# Substitutions in a nanobody directed at a BON domain-containing protein

The target is a BON domain-containing protein from Pirellulales, possibly a single domain of it: MNPSMERTGTISSNRVAEAARARLRNHPHPPIQEISCECDTEGRLVLRGRLPSYYLKQLAQTAVARLPGVEQVLNETEVVRRTV

The starting binder is a nanobody (VHH): DVQLVESGGGLVQPGGSLRLSCAASGRTSSIFAMGWFRQAPGKEREFVVAIFSNGDTDDAVSLEGRFTISRDNAKNTVYLQINSLRPEDTAVYYCASLTYNPGAVDPSKSFKEYWGQGTLVTVSS

The predicted pose of the binder on its target:
């Protein structure tokens, strides 16, 4: 574990992740409010959680994609619906 | 900009059917998806069903297939067919669209959501 790298990158990544969490938490669609996210030191924001539709999966990504410091969004949310 | 106008709401009896319409105007060539949400009294707005520009549909599992979306591309209109109506389907039904944001650097990451005014469906005997 490199303390100096994590301290510098973590502070920057924490501010980006906190802004993203705020954007998600305040989203008009309630299922999006429950999506979690983490940001790495390269500005890659990972979204996780469950959503009832692909429509909402696209909106969740859009809600955070233009935030300052977000270089890429990795949308790992799972759409939970009846299959086949 | 996209404008959405719903119609077709009303009072229906349990077990009945209703067809809602949502007509889109404005920058309709930029629409990526159109769909329906609903909000019952005292409840949160919930996703019902959507149709994407490629024709794929997207529906909420909890509604058990009673809600079917279709599209008339010539009229820029989507329809919501609601069958086997139950009292718990009483809600304001909203049409929504995801439309490419014209200022976006990467269109795949930037949509704007537009909403209609809503149309009330009341299911009661």
């Amino acid at each position: 574990m490199n303390p100096s790298m994590e301290r510098t990158g973590t502070i920057s990544s924490n501010r980006v992740a906190e802004a993203a969490r705020a954007r998600l938490r305040n989203h008009p669609h309630p299922p999006i409010q429950e999506i979690s996210c983490e940001c790495d030191t390269e500005g890659r924001l990972v979204l996780r959680g469950r959503l009832p539709s692909y429509y909402l999966k696209q909106l969740a990504q859009t809600a955070v994609a233009r935030l300052p410091g977000v270089e890429q969004v990795l949308n790992e949310t799972e759409v939970v619906r009846r299959t086949v | 900009d996209v404008q959405l106008v719903e119609s077709g709401g009303g009072l229906v009896q349990p077990g009945g059917s209703l067809r809602l319409s949502c007509a889109a105007s404005g920058r309709t060539s930029s629409i990526f998806a159109m769909g329906w949400f609903r909000q019952a009294p005292g409840k949160e707005r919930e996703f019902v069903v959507a149709i994407f520009s490629n024709g794929d549909t997207d529906d909420a599992v909890s509604l058990e297939g009673r809600f079917t979306i279709s599209r008339d591309n010539a009229k820029n209109t989507v329809y919501l067919q609601i069958n086997s109506l139950r009292p718990e389907d009483t809600a304001v039904y909203y049409c929504a669209s995801l439309t490419y944001n014209p200022g976006a650097v990467d269109p795949s990451k930037s949509f704007k959501e537009y909403w209609g005014q809503g149309t009330l469906v009341t299911v009661s005997s």

Residues are numbered sequentially along each chain, not by an antibody scheme. The site centres on a helical stretch of the target bearing Y54, Y55, L56, Q58 and L59, flanked by loop residues including H29, P30, S53, R81 and R82. In the starting design, binder residues from all three complementarity-determining regions (CDRs) and the framework surround target Y55.

All structures and binding effects described here are computed, not measured. Each trial modifies the template, meaning the best design so far, and is compared with it.

## 1. D58→E and S110→T

The variant carrying D58→E and S110→T is predicted to gain affinity. In CDR2, E58 retains the contacts of the shorter aspartate, lying against target S53 and Y54 and hydrogen bonding to the backbone of Y54 and Y55. In CDR3, S110 only grazes target T62 and R66, whereas T110 packs against T62, plausibly through its added methyl group. Binder F47 loses its contact with target Y55.

Neither substitution can be credited alone, and both enter the template.

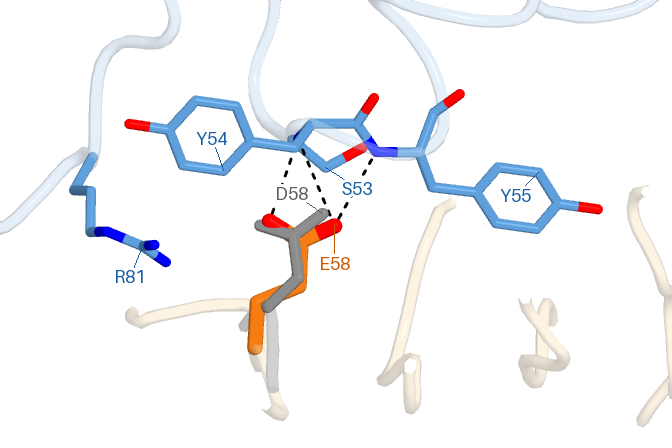
D58→E beside target S53, Y54, Y55 and R81, with the old side chain in gray, the new one in orange and target residues in blue. The close-ups each come from a single predicted structure, whose polar contacts are dashed; some don't hold up in repeat predictions, and the text doesn't count them.

## 2. T99→V

Once T99→V is made, the binder is expected to grip the target more tightly than the template does. Neither residue at this CDR3 position makes a lasting contact with the target, so contacts do not explain the gain. Replacing a hydroxyl with a methyl group may favor a suitable loop conformation. V99 is carried forward.

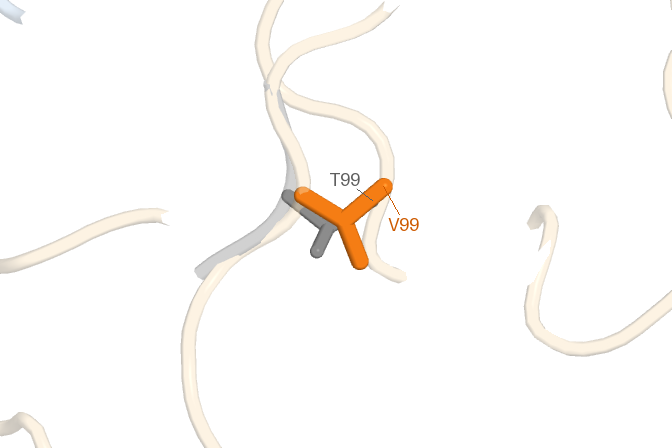
T99→V, with no target residue near enough to be drawn.

## 3. F52→S

The model suggests that F52→S leaves affinity much lower than before. In the template, this CDR2 phenylalanine rests against target Y54 and Y55. Serine is probably too small and polar to replace that aromatic packing, although the variant cannot be placed reliably on the target and its contacts are unknown. The template keeps F52.

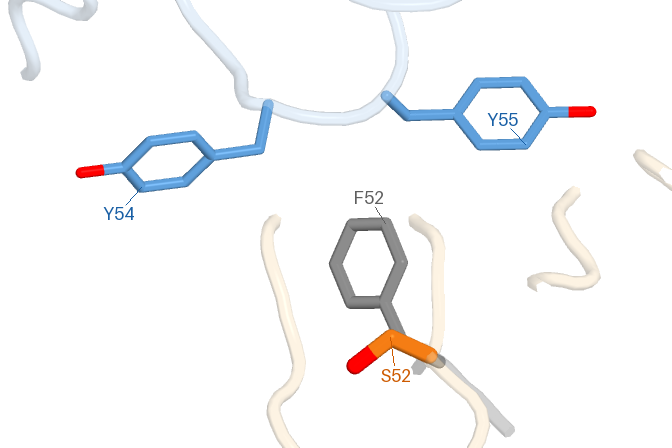
F52→S with target Y54 and Y55.

## 4. F52→M and D59→K

The predicted consequence of F52→M with D59→K is greatly weakened binding. Methionine removes the ring that meets target Y54 and Y55, while lysine puts a positive charge where binder D59 forms a salt bridge with target R82. Poorer packing, charge repulsion or both could be responsible, but no dependable bound structure emerges. Neither substitution is retained.

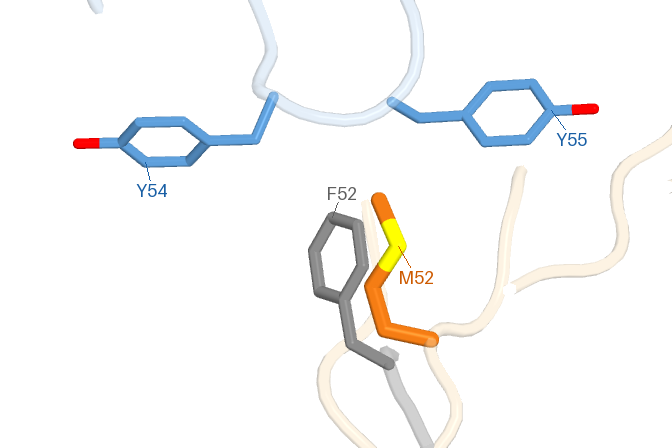
F52→M with target Y54 and Y55.

## 5. A96→W and L98→E

The binder is changed by A96→W and L98→E, and severe impairment of computed binding follows. In the template's CDR3, A96 lightly touches target Y55, and L98 packs against target Y55 and L59. The variant has no well-defined position on the target. Tryptophan may crowd the interface, and glutamate may be costly to bury against a hydrophobic surface. The template is unchanged.

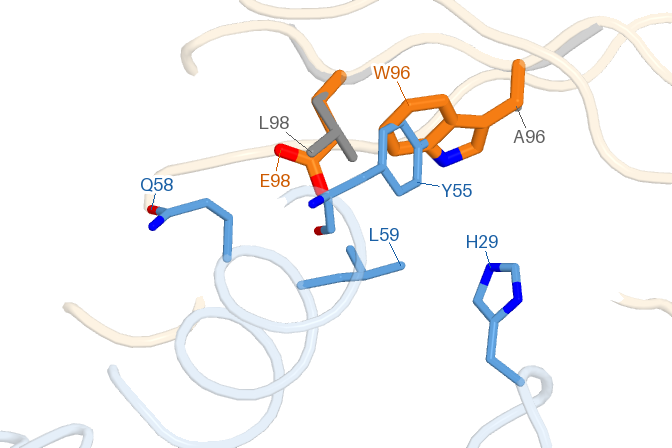
L98→E and A96→W, superimposed on the template's pose, with target H29, Y55, Q58 and L59.

## 6. K109→R

The K109→R variant roughly keeps its predicted affinity. Binder K109, in CDR3, makes only glancing contact with target Q61 and T62, whereas R109 forms a backbone hydrogen bond to Q61. The charge is conserved and a backbone bond needs no particular side chain, which may explain why arginine adds little. K109 stays.

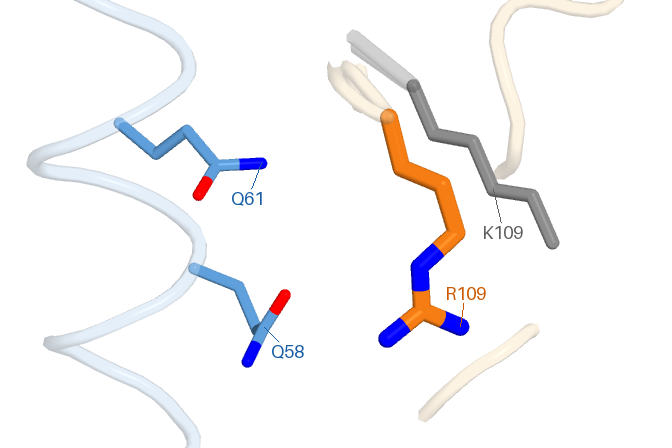
K109→R with target Q58 and Q61.

## 7. L98→D and F111→L

With L98→D and F111→L in place, the binder is expected to hold the target far more loosely than the template does. Binder L98 ordinarily covers target Y55 and L59, while binder F111 lies against target Q58 and makes a backbone hydrogen bond to T62. The variant's placement is too uncertain to assign contacts. A short, charged aspartate seems ill suited to this nonpolar patch, but losing the F111 ring may also matter. Both substitutions are discarded.

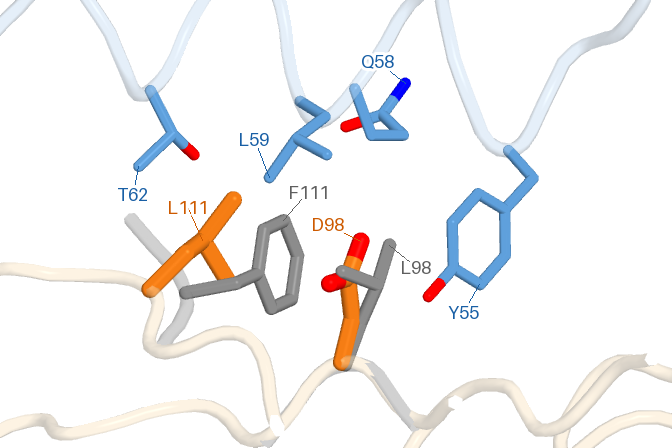
L98→D and F111→L, superimposed on the template's pose, with target Y55, Q58, L59 and T62.

## 8. Y100→P and S108→T

The model suggests that Y100→P and S108→T leave affinity higher than before. In CDR3, S108 merely brushes target Q61, but T108 packs against target Q61, A65 and V73 and hydrogen bonds to the V73 backbone. Threonine offers both a methyl group and a hydroxyl, which suits this mixed surface. Elsewhere, binder F47 gains contact with target P52, and binder L98 with target Q58.

Binder position 100 has no persistent target contact before or after, though proline could help by stiffening the loop. The two effects cannot be separated, and both substitutions join the template.

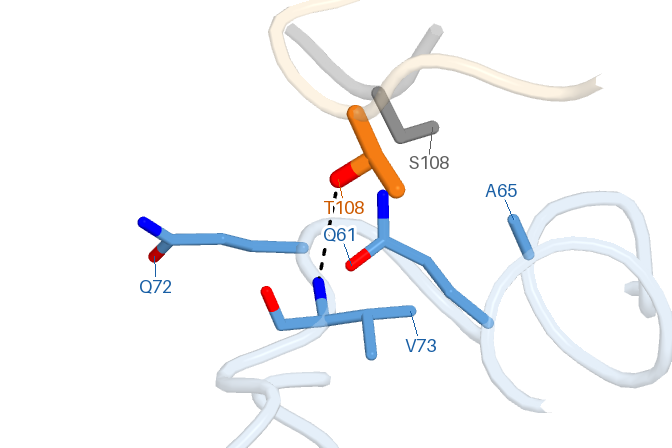
S108→T with target Q61, A65, Q72 and V73.

## 9. F32→H and D59→A

The predicted consequence of F32→H with D59→A is largely preserved binding. In CDR1, phenylalanine and histidine alike only skim target Q58. Binder A59 gives up the salt bridge to target R82 and makes marginal contact with R81. The bridge therefore appears dispensable, unless histidine offsets its loss. The template stays as it is.

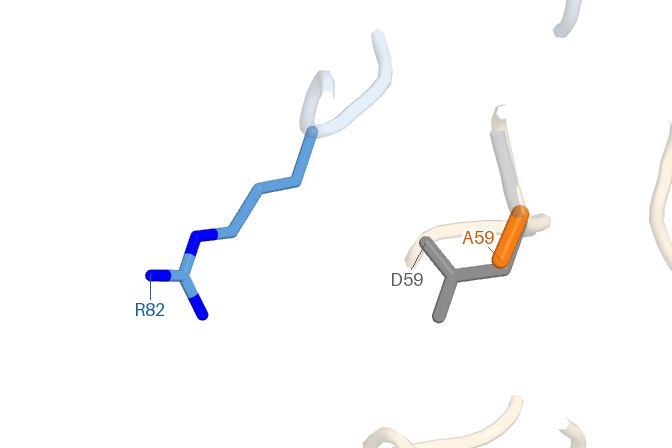
D59→A with target R82.

## 10. F52→S

The binder is again changed by F52→S, now on the updated template, with essentially no net effect on computed binding. S52 loses the packing against target Y54 and Y55, and binder A33 also loses contact with target Y55.

The same substitution is very costly in trial 3, and the two templates differ only by Y100→P and S108→T. A reasonable inference is that better anchoring through CDR3 reduces dependence on F52. With no gain, S52 is not adopted.

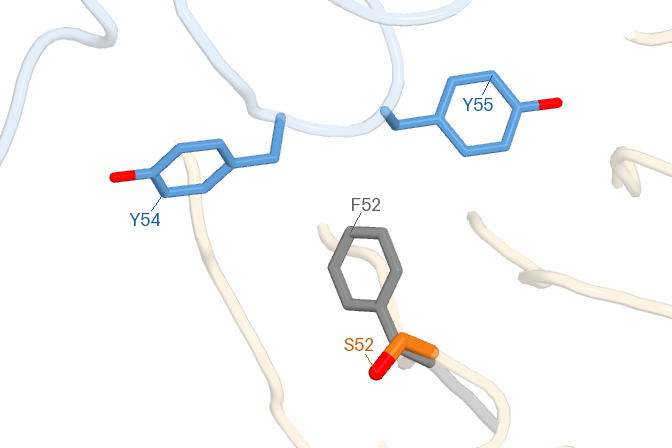
F52→S alongside target Y54 and Y55.

## 11. V105→S

The V105→S variant is predicted to keep about the same affinity. Neither valine nor serine at this CDR3 position engages the target steadily, consistent with tolerance of a change in polarity. The template retains V105.

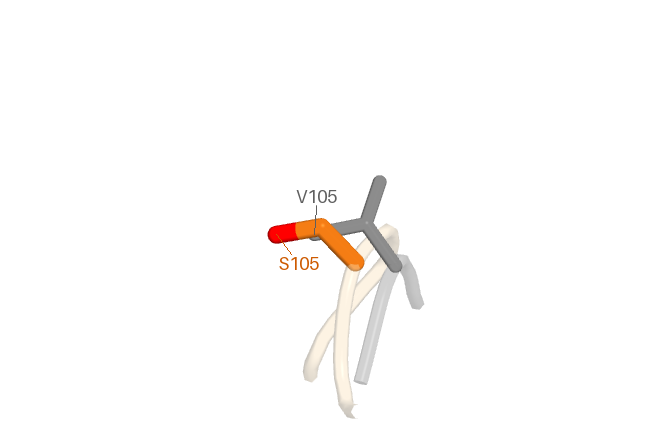
V105→S, with no target residue close enough to be shown.

## 12. E58→D and L98→I

Once E58→D and L98→I are made, the modelled grip is far looser than the template's. Binder D58 keeps its contact with target S53 and its bond to the Y54 backbone, and gains a salt bridge to target R81. However, it loses the packing on Y54 and the bond to the Y55 backbone. Binder I98 meets target Y55, Q58 and L59, as leucine does. Binder F47, D59 and V61 lose contacts with target P52, R82 and V80, respectively.

This pattern suggests a shifted interface. Because D58 reaches both backbone sites in the starting design, its shorter length is an incomplete explanation, and isoleucine's different branching may contribute. Neither substitution is kept.

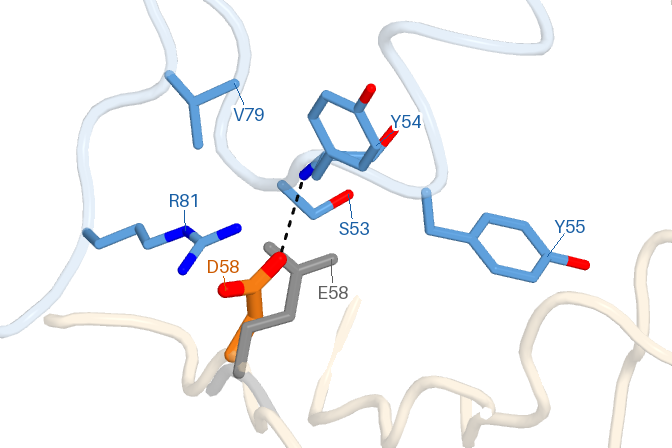
E58→D with target S53, Y54, Y55, V79 and R81.

## 13. G103→L

The model suggests that G103→L leaves affinity about where it was. This CDR3 position has no stable target contact with either residue. Binder D106 gains packing against target R66, while binder T108 loses it against target Q61 and V73, so the loop may be exchanging contacts of similar value. G103 is retained.

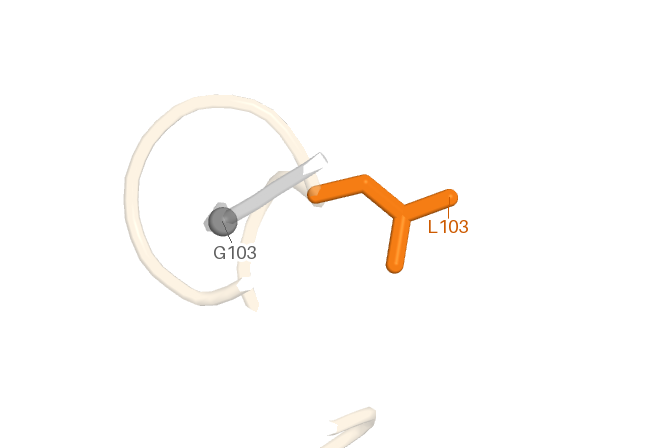
G103→L, with no target residue within drawing range.

## 14. D59→E and E113→D

The computed consequence of D59→E with E113→D is sharply weakened binding. In CDR3, E113 hydrogen bonds to target H29 and Y55 and packs against both, as well as L59. The shorter D113 keeps only the L59 contact. Binder E59 loses the salt bridge to target R82 and just grazes R81. Binder F47, V61 and T108 also lose packing on target P52, V80 and Q61, respectively.

Since trial 9 tolerates loss of the same salt bridge, insufficient reach at position 113 is the likelier cause, though it is not tested alone. The template is unchanged.

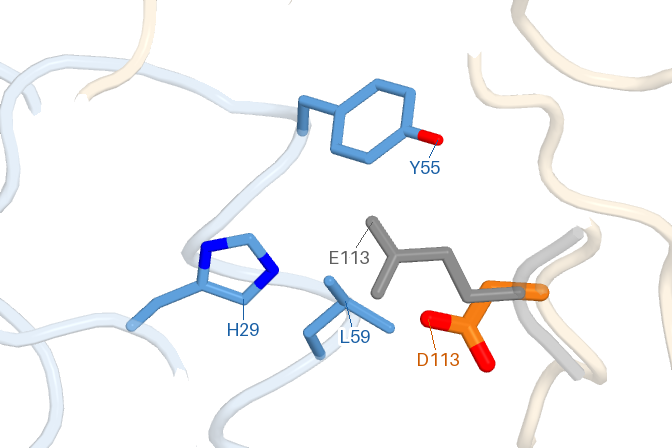
E113→D with target H29, Y55 and L59.

## 15. L98→V and F111→N

The binder is changed by L98→V and F111→N, and a large impairment of binding is predicted. Valine shortens the side chain that spans target Y55, Q58 and L59, while asparagine replaces the ring lying on target Q58 with a small polar group. Reduced packing at either position is a plausible cause, but no reliable complex is available to show it. Neither substitution is carried forward.

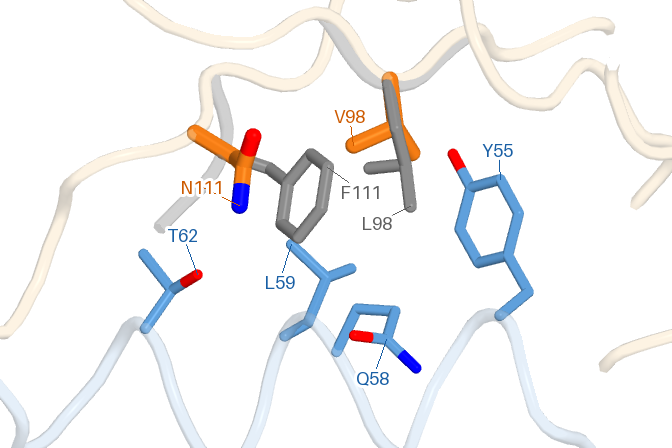
F111→N and L98→V, superimposed on the template's pose, with target Y55, Q58, L59 and T62.

## 16. L98→F

The L98→F variant is predicted to lose much of its affinity, and its bound arrangement is unresolved. Phenylalanine is hydrophobic like leucine, but its larger, rigid ring may not fit against target Y55, Q58 and L59. This single substitution implicates binder position 98 directly and suggests that hydrophobicity alone is insufficient there. L98 remains.

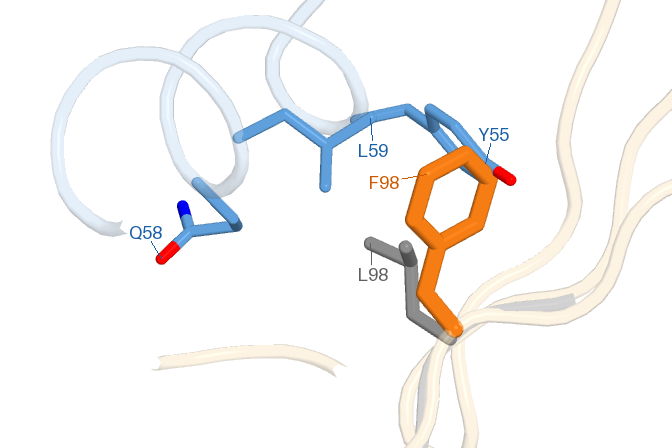
L98→F, superimposed on the template's pose, with target Y55, Q58 and L59.

## Final design and target preferences

The best design is the template established in trial 8, which carries D58→E, T99→V, Y100→P, S108→T and S110→T. It is predicted to bind far better than the starting nanobody, and its interface is modelled with confidence.

Final sequence: DVQLVESGGGLVQPGGSLRLSCAASGRTSSIFAMGWFRQAPGKEREFVVAIFSNGDTEDAVSLEGRFTISRDNAKNTVYLQINSLRPEDTAVYYCASLVPNPGAVDPTKTFKEYWGQGTLVTVSS

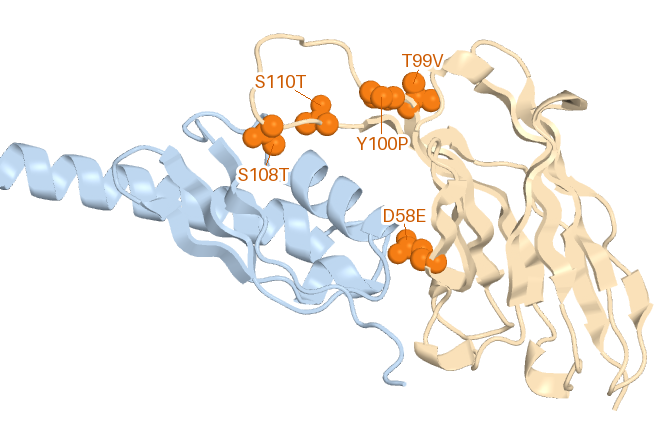
The whole final complex, with the target in pale blue, the binder in pale orange and side chains that differ from the start as orange spheres.

The predictions favor a binder that fits closely around target Y55. Leucine at binder position 98 supplies hydrophobic packing, glutamate at 113 reaches target H29 and Y55, and glutamate at 58 bonds to the backbone of target Y54 and Y55. Binder F111 and the unvaried framework aromatics F37, F47 and W115 add packing around this core. The favored design also has threonines at 108 and 110 against the target's Q61 to A65 stretch, with V99 and P100 possibly shaping CDR3, although only V99 is shown to help on its own.

Binder positions 32, 59, 103, 105 and 109 each tolerate a substitution, and F52 appears dispensable once P100 and T108 are present. The predictions argue most consistently against replacing L98: every variant with a charged, smaller, differently branched or aromatic residue there fares much worse, though most carry a second substitution. On evidence from paired substitutions only, they also disfavor bulk at binder position 96, positive charge at 59, loss of the ring at 111 and a shorter acid at 113.